# Helical recognition of the kinase RsbW

The target was RsbW, a bacterial serine-protein kinase. Its site was a largely helical surface, where leucines and isoleucines lay among charged residues and beside a glycine-rich loop. All structures and binding effects reported here were computed, and none was measured.

Target sequence: MKISFQVDSDLKSLDTVLNYFEQLEPAGIPKKDWLQCQLALAEGFTNAVRHAHRHLPPEIPIEIEIEITRSQMEIRIWDRGSVFDLEDFIEKNAHRDHIFSGHGQGLPILQKIADQLSYTHTEDQRNCLLIIKQFSRHESDRAPRFS

Starting binder, a minibinder of 84 residues: DNDDLYAWFNRMFKVFAKMFEHNADHDDNDDHHHHHHDVRRYADRVEQFLQQFEANHPDPSEDEFDRVDAVMRKLLLVVLFLNR

The binder met the site with its first and third helices. A script chose the edits, and each variant was built from and compared with the incumbent, the best design so far.

## The first helix and its neighbours

With Trp8 to Gln, Lys74 to Met and Leu80 to Met, the binder was predicted to bind less readily. No reliable pose emerged. Trp8 had packed against the target's Leu11, Leu14 and Thr46, hydrogen-bonding to the threonine; Lys74 had touched its Ile99; and Leu80 had nestled among its Leu39, Ile109, Lys112 and Ile113. Losing the broad indole ring was a plausible cost, though the edits could not be separated.

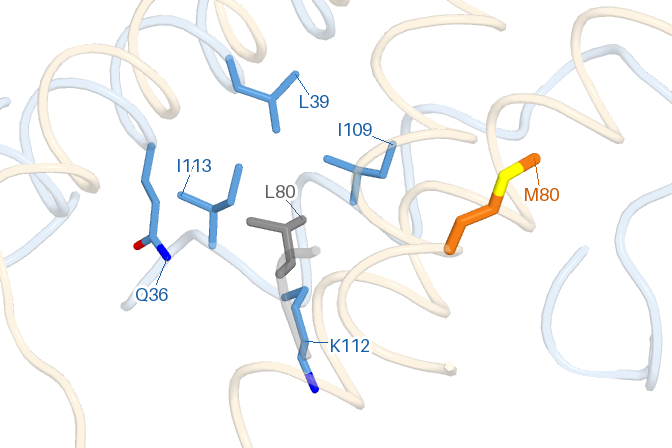
Leu80 to Met, laid onto the earlier pose near the target's Leu39, Ile109, Lys112 and Ile113, with the old side chain gray, the new one orange and target residues blue. Dashes in these pictures mark polar contacts in a single prediction; only those that persist from model to model count as bonds in the text.

The computed effect of Val15 to Ala on affinity was detrimental, and the binder's placement became uncertain. Valine had rested on the target's Gln38 and Leu39, a space that alanine's lone methyl group probably underfilled.

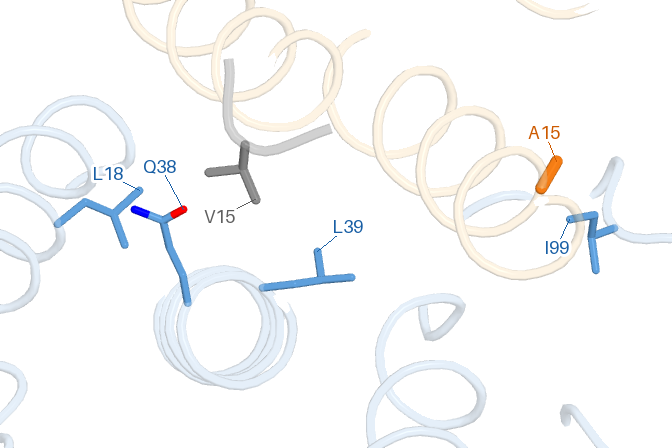
Val15 to Ala, laid onto the earlier pose near the target's Gln38 and Leu39.

Binding was evaluated for Lys18 to Tyr, which was predicted to hurt it. Lysine had paired with the target's Glu22 while lying against its Leu35. The variant lacked a dependable pose, but tyrosine had no charge with which to replace that salt bridge.

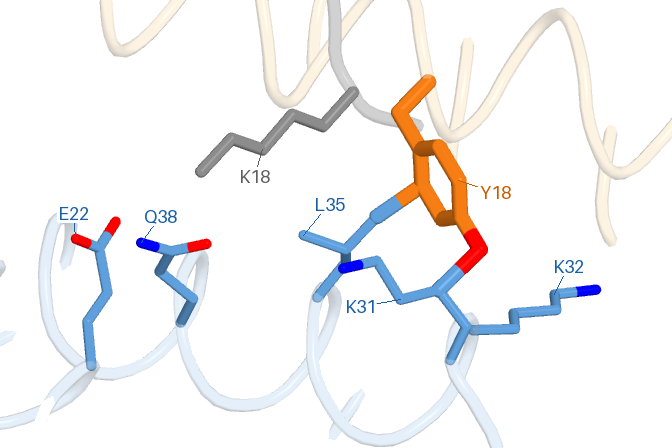
Lys18 to Tyr, with the target's Glu22 and Leu35.

Arg11 to Thr and Glu62 to Tyr left modelled binding about level with the incumbent. Threonine kept arginine's packing on the target's Leu14 and Leu18 but gave up salt bridges to its Asp15 and Glu22. Position 62 made no steady contact before or after. Those bridges appeared dispensable here, perhaps because exposed ion pairs compete with water.

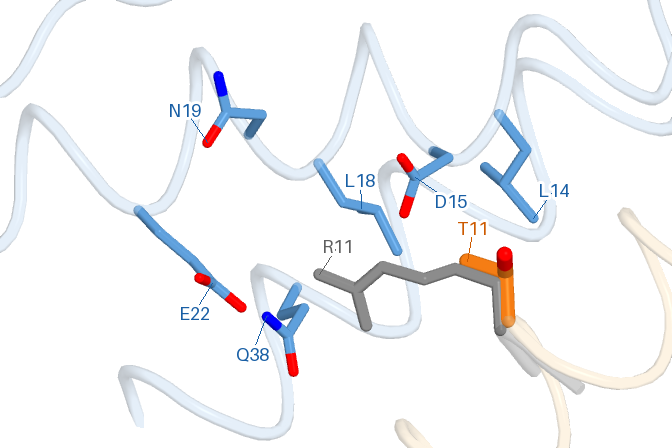
Arg11 to Thr, with the target's Leu14, Asp15, Leu18 and Glu22.

Carrying Lys18 to Arg, Leu77 to Ile and Asn83 to Glu, the binder was expected to bind much as before. Arginine preserved the contacts with the target's Glu22 and Leu35, although it approached the like-charged Lys31. Position 77 exchanged the target's Pro108 and Ile109 for Ile99 and Phe100, while Glu83 retained a backbone hydrogen bond to the target's Lys32 and also packed against it. Retaining charge at 18 and nonpolar bulk at 77 may have explained the tolerance.

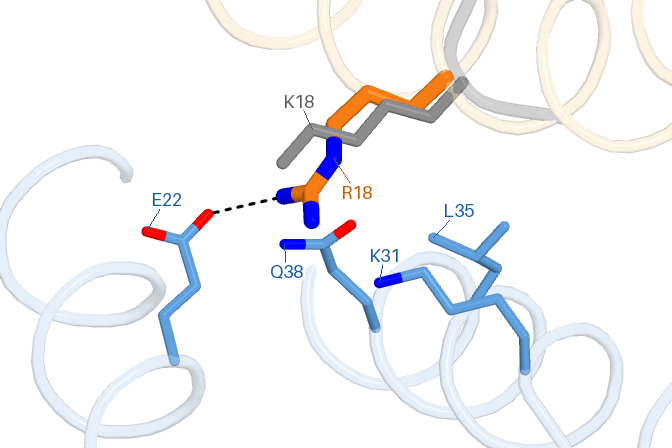
Lys18 to Arg, with the target's Glu22, Lys31 and Leu35.

## The nonpolar faces of both helices

The expected effect of Asp4 to Tyr with Leu76 to Tyr was detrimental, and no convincing complex was modelled. Asp4 had lain against the target's Lys12, near the like-charged Asp10. Leu76 had fitted against the target's Leu39 and Ile109, where a larger, hydroxyl-bearing ring may have been hard to accommodate.

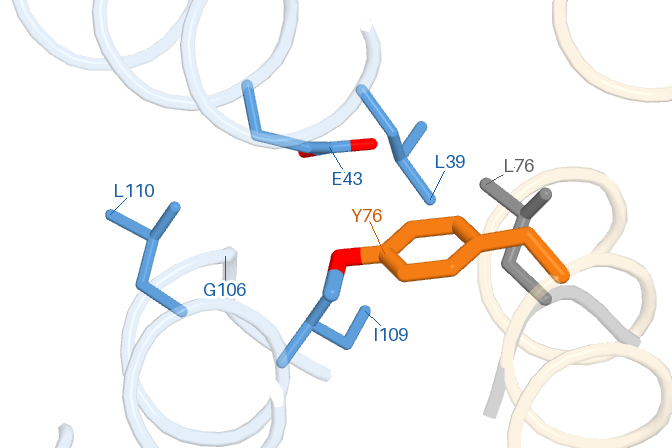
Leu76 to Tyr, with the target's Leu39, Glu43 and Ile109.

Val15 to Ala, Leu76 to Ala and Leu80 to Ile together hurt predicted binding, leaving the pose unresolved. All three original side chains had touched the target's Leu39. The edits shrank two and reshaped the third, but since the valine edit had already lost alone, little could be inferred about the leucines.

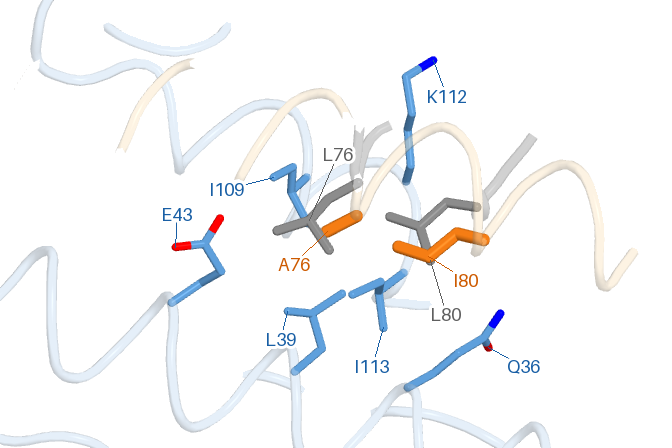
Leu80 to Ile and Leu76 to Ala, with the target's Leu39, Ile109, Lys112 and Ile113.

Arg11 to Gln and Leu77 to Pro sent computed binding down against the incumbent, with no trustworthy pose. Given that threonine had been tolerated at 11, proline was the likelier cause. It replaced a leucine packed on the target's Pro108 and Ile109, and it lacks the backbone amide hydrogen that sustains a helix.

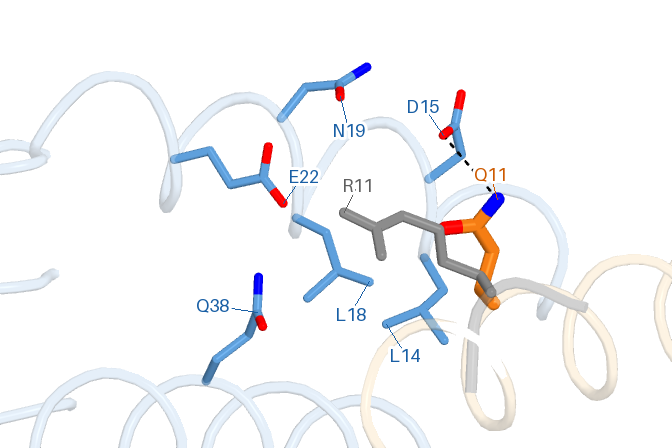
Arg11 to Gln, with the target's Leu14, Asp15, Leu18 and Glu22.

After Trp8 to Asp, Met12 to Arg and Arg84 to Tyr, the binder was predicted to engage less readily and could not be placed with confidence. Trp8 and Met12 had both covered the target's Leu14, with methionine also reaching its Ala42. Burying charges there would probably have outweighed any relief from removing Arg84's charge beside the target's Lys112.

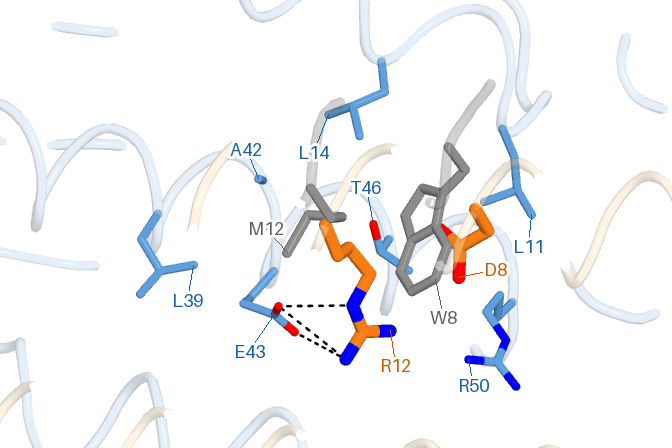
Met12 to Arg and Trp8 to Asp, with the target's Leu11, Leu14, Ala42 and Thr46.

For Asp4 to Tyr, Arg11 to Lys and Leu76 to Asn, the predicted effect was detrimental. The binding arrangement was again uncertain. Lysine conserved the charge at 11, whereas asparagine offered a polar amide to the target's Leu39 and Ile109. Every replacement of Leu76 had lost, consistent with a need for its size and nonpolar character, but none had been tested alone, and two had shared Tyr4.

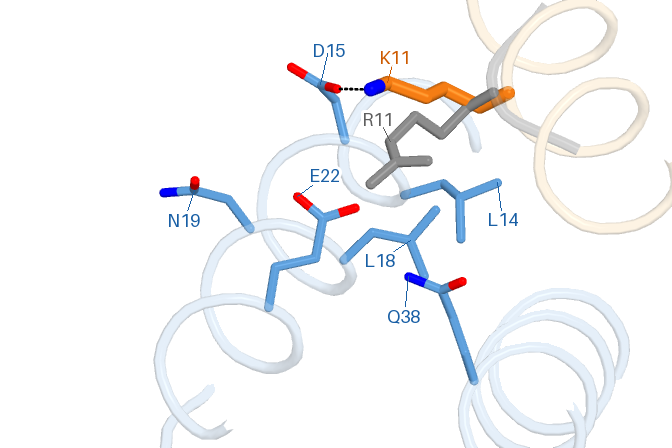
Arg11 to Lys, with the target's Leu14, Asp15, Leu18 and Glu22.

## The rim of the site

Binding was evaluated for Met19 to Leu with His22 to Tyr, which were predicted to help it. Leucine kept methionine's contact with the target's Leu35 and added Leu39. Tyrosine lay where histidine had, against the target's Lys31, Lys32 and Leu35, and its larger ring may have better covered the lysines' hydrocarbon stems. Neither edit could be credited alone, and both entered the new incumbent.

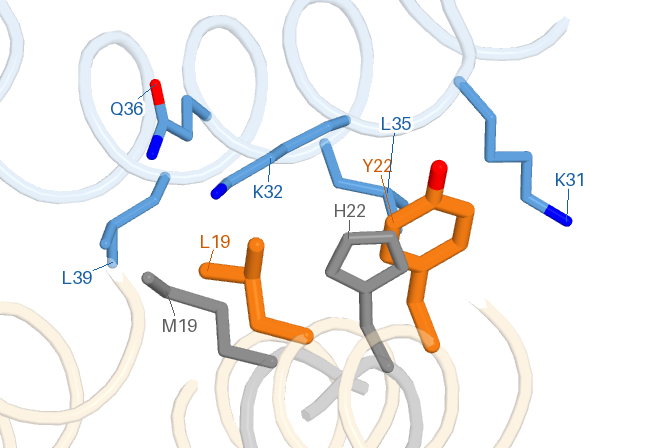
His22 to Tyr and Met19 to Leu, with the target's Lys31, Lys32, Leu35 and Leu39.

Ala7 to Leu, Glu54 to Asp and Asp69 to Ile raised modelled binding above the incumbent's, and all were carried forward. Leu7 reached the target's Lys12, where alanine had made no steady contact. Position 54, in the second helix, stayed off the interface. Ile69 surrendered a salt bridge to the target's Arg50, which the binder's Trp8 now touched. Added packing may have compensated, although the binder's Leu76 also slipped off the target's Leu39.

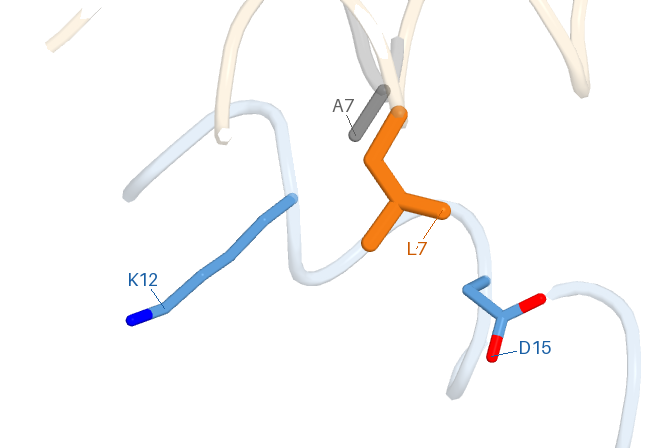
Ala7 to Leu, with the target's Lys12 and Asp15.

With Asn83 to Met, the binder was predicted to bind far more readily, and this variant became the incumbent. Asparagine had by then lost steady contact. Methionine restored the backbone hydrogen bond to the target's Lys32 and packed against both Lys32 and Gln36, as a long, flexible nonpolar side chain can. Farther away, the binder's Phe65 and Ile69 settled onto the target's Arg50 as Trp8 left it, so some of the gain may have come from a reseated third helix.

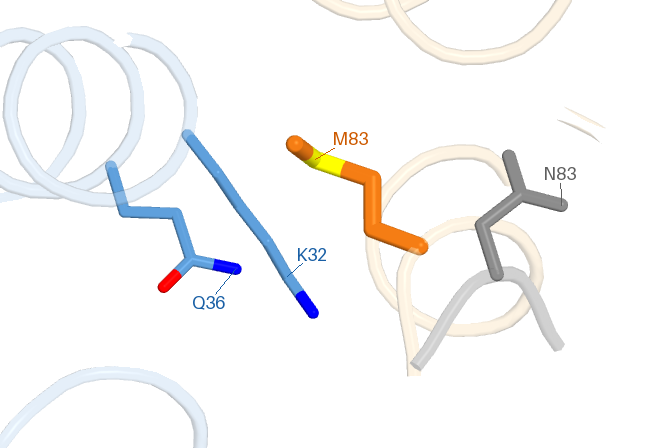
Asn83 to Met, with the old binder laid onto the new pose beside the target's Lys32 and Gln36.

The computed effect of Lys18 to Ser was detrimental. Serine lost the salt bridge to the target's Glu22 and only grazed its Leu35, while the binder's Phe65 and Ile69 lost their hold on the target's Arg50. With the tyrosine and arginine variants, this suggested that position 18 needed both reach and positive charge.

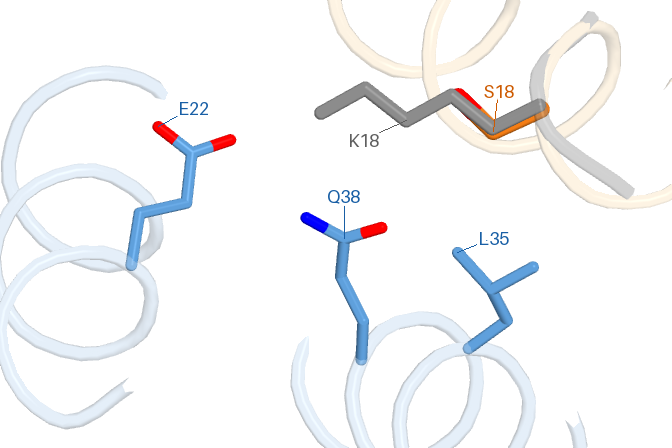
Lys18 to Ser, with the target's Glu22 and Leu35.

## Around the target's Arg50

Glu62 to Ala with Lys74 to Glu was predicted to hurt binding severely. In this incumbent, unlike the starting design, Glu62 formed a salt bridge with the target's Arg50, which alanine scarcely reached. Glu74 lost lysine's contact with the target's Gly102, and the packing of the binder's Phe65 and Ile69 disappeared. Either edit could have unsettled the third helix.

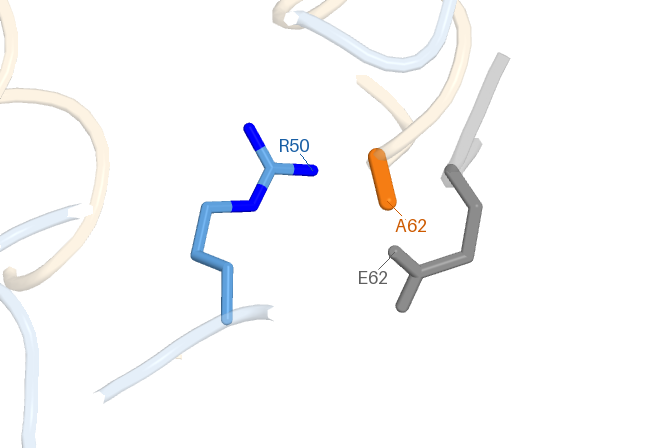
Glu62 to Ala, with the old binder laid onto the new pose beside the target's Arg50.

Leu5 to Glu, Asp31 to Glu and Leu75 to Ala put expected binding far below the incumbent's. Leu5 had only brushed the target's Leu11, and positions 31 and 75 made no steady contact before or after. Glu5 gained a salt bridge to the target's Arg50, but the binder's Glu62 lost its own, and Phe65 left the target's Leu11 and Arg50. Competition for the arginine was one possible explanation; weaker packing within the binder was another.

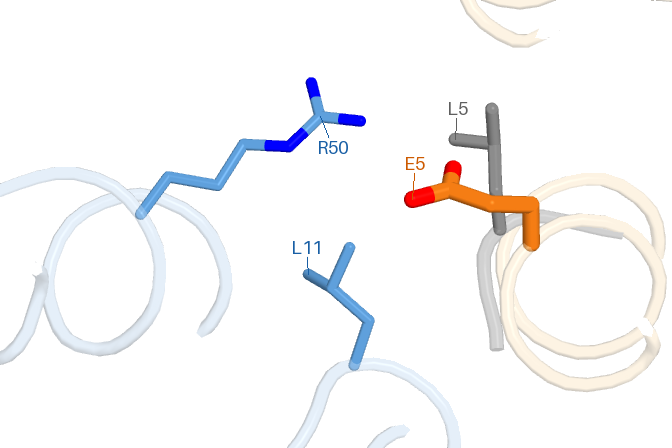
Leu5 to Glu, with the target's Leu11 and Arg50.

## What the target wanted

The best design was the Asn83 to Met variant, which also carried Leu7, Leu19, Tyr22, Asp54 and Ile69. Its interface was modelled with confidence, and its predicted binding far exceeded that of the start.

Final binder: DNDDLYLWFNRMFKVFAKLFEYNADHDDNDDHHHHHHDVRRYADRVEQFLQQFDANHPDPSEDEFDRVIAVMRKLLLVVLFLMR

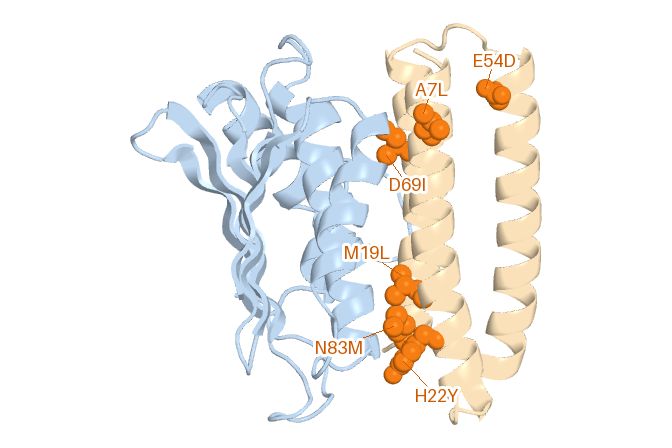
The whole final complex, with the target pale blue, the binder pale orange and side chains differing from the start as orange spheres.

The predictions favored a continuous nonpolar face. The binder's Trp8 and Met12 covered the target's Leu14, while Val15, Leu19, Leu76 and Leu80 gathered around its Leu39, and Leu77 met its Ile109. At the rim, they favored substantial uncharged side chains against the target's lysines, most clearly Met83, with Leu7 and Tyr22 supported only in combination.

Charge was favored selectively. Position 18 suited a long cation facing the target's Glu22, whereas position 11 tolerated threonine. The best design also paired Glu62 and Asp66 with the target's Arg50, and Arg73 with its Glu43, though the latter two binder residues were never edited.

The predictions argued against shrinking Val15 or removing the charge at 18. Less directly, they discouraged polar residues in the nonpolar face, proline in the third helix, and a new salt bridge gained at the expense of established contacts.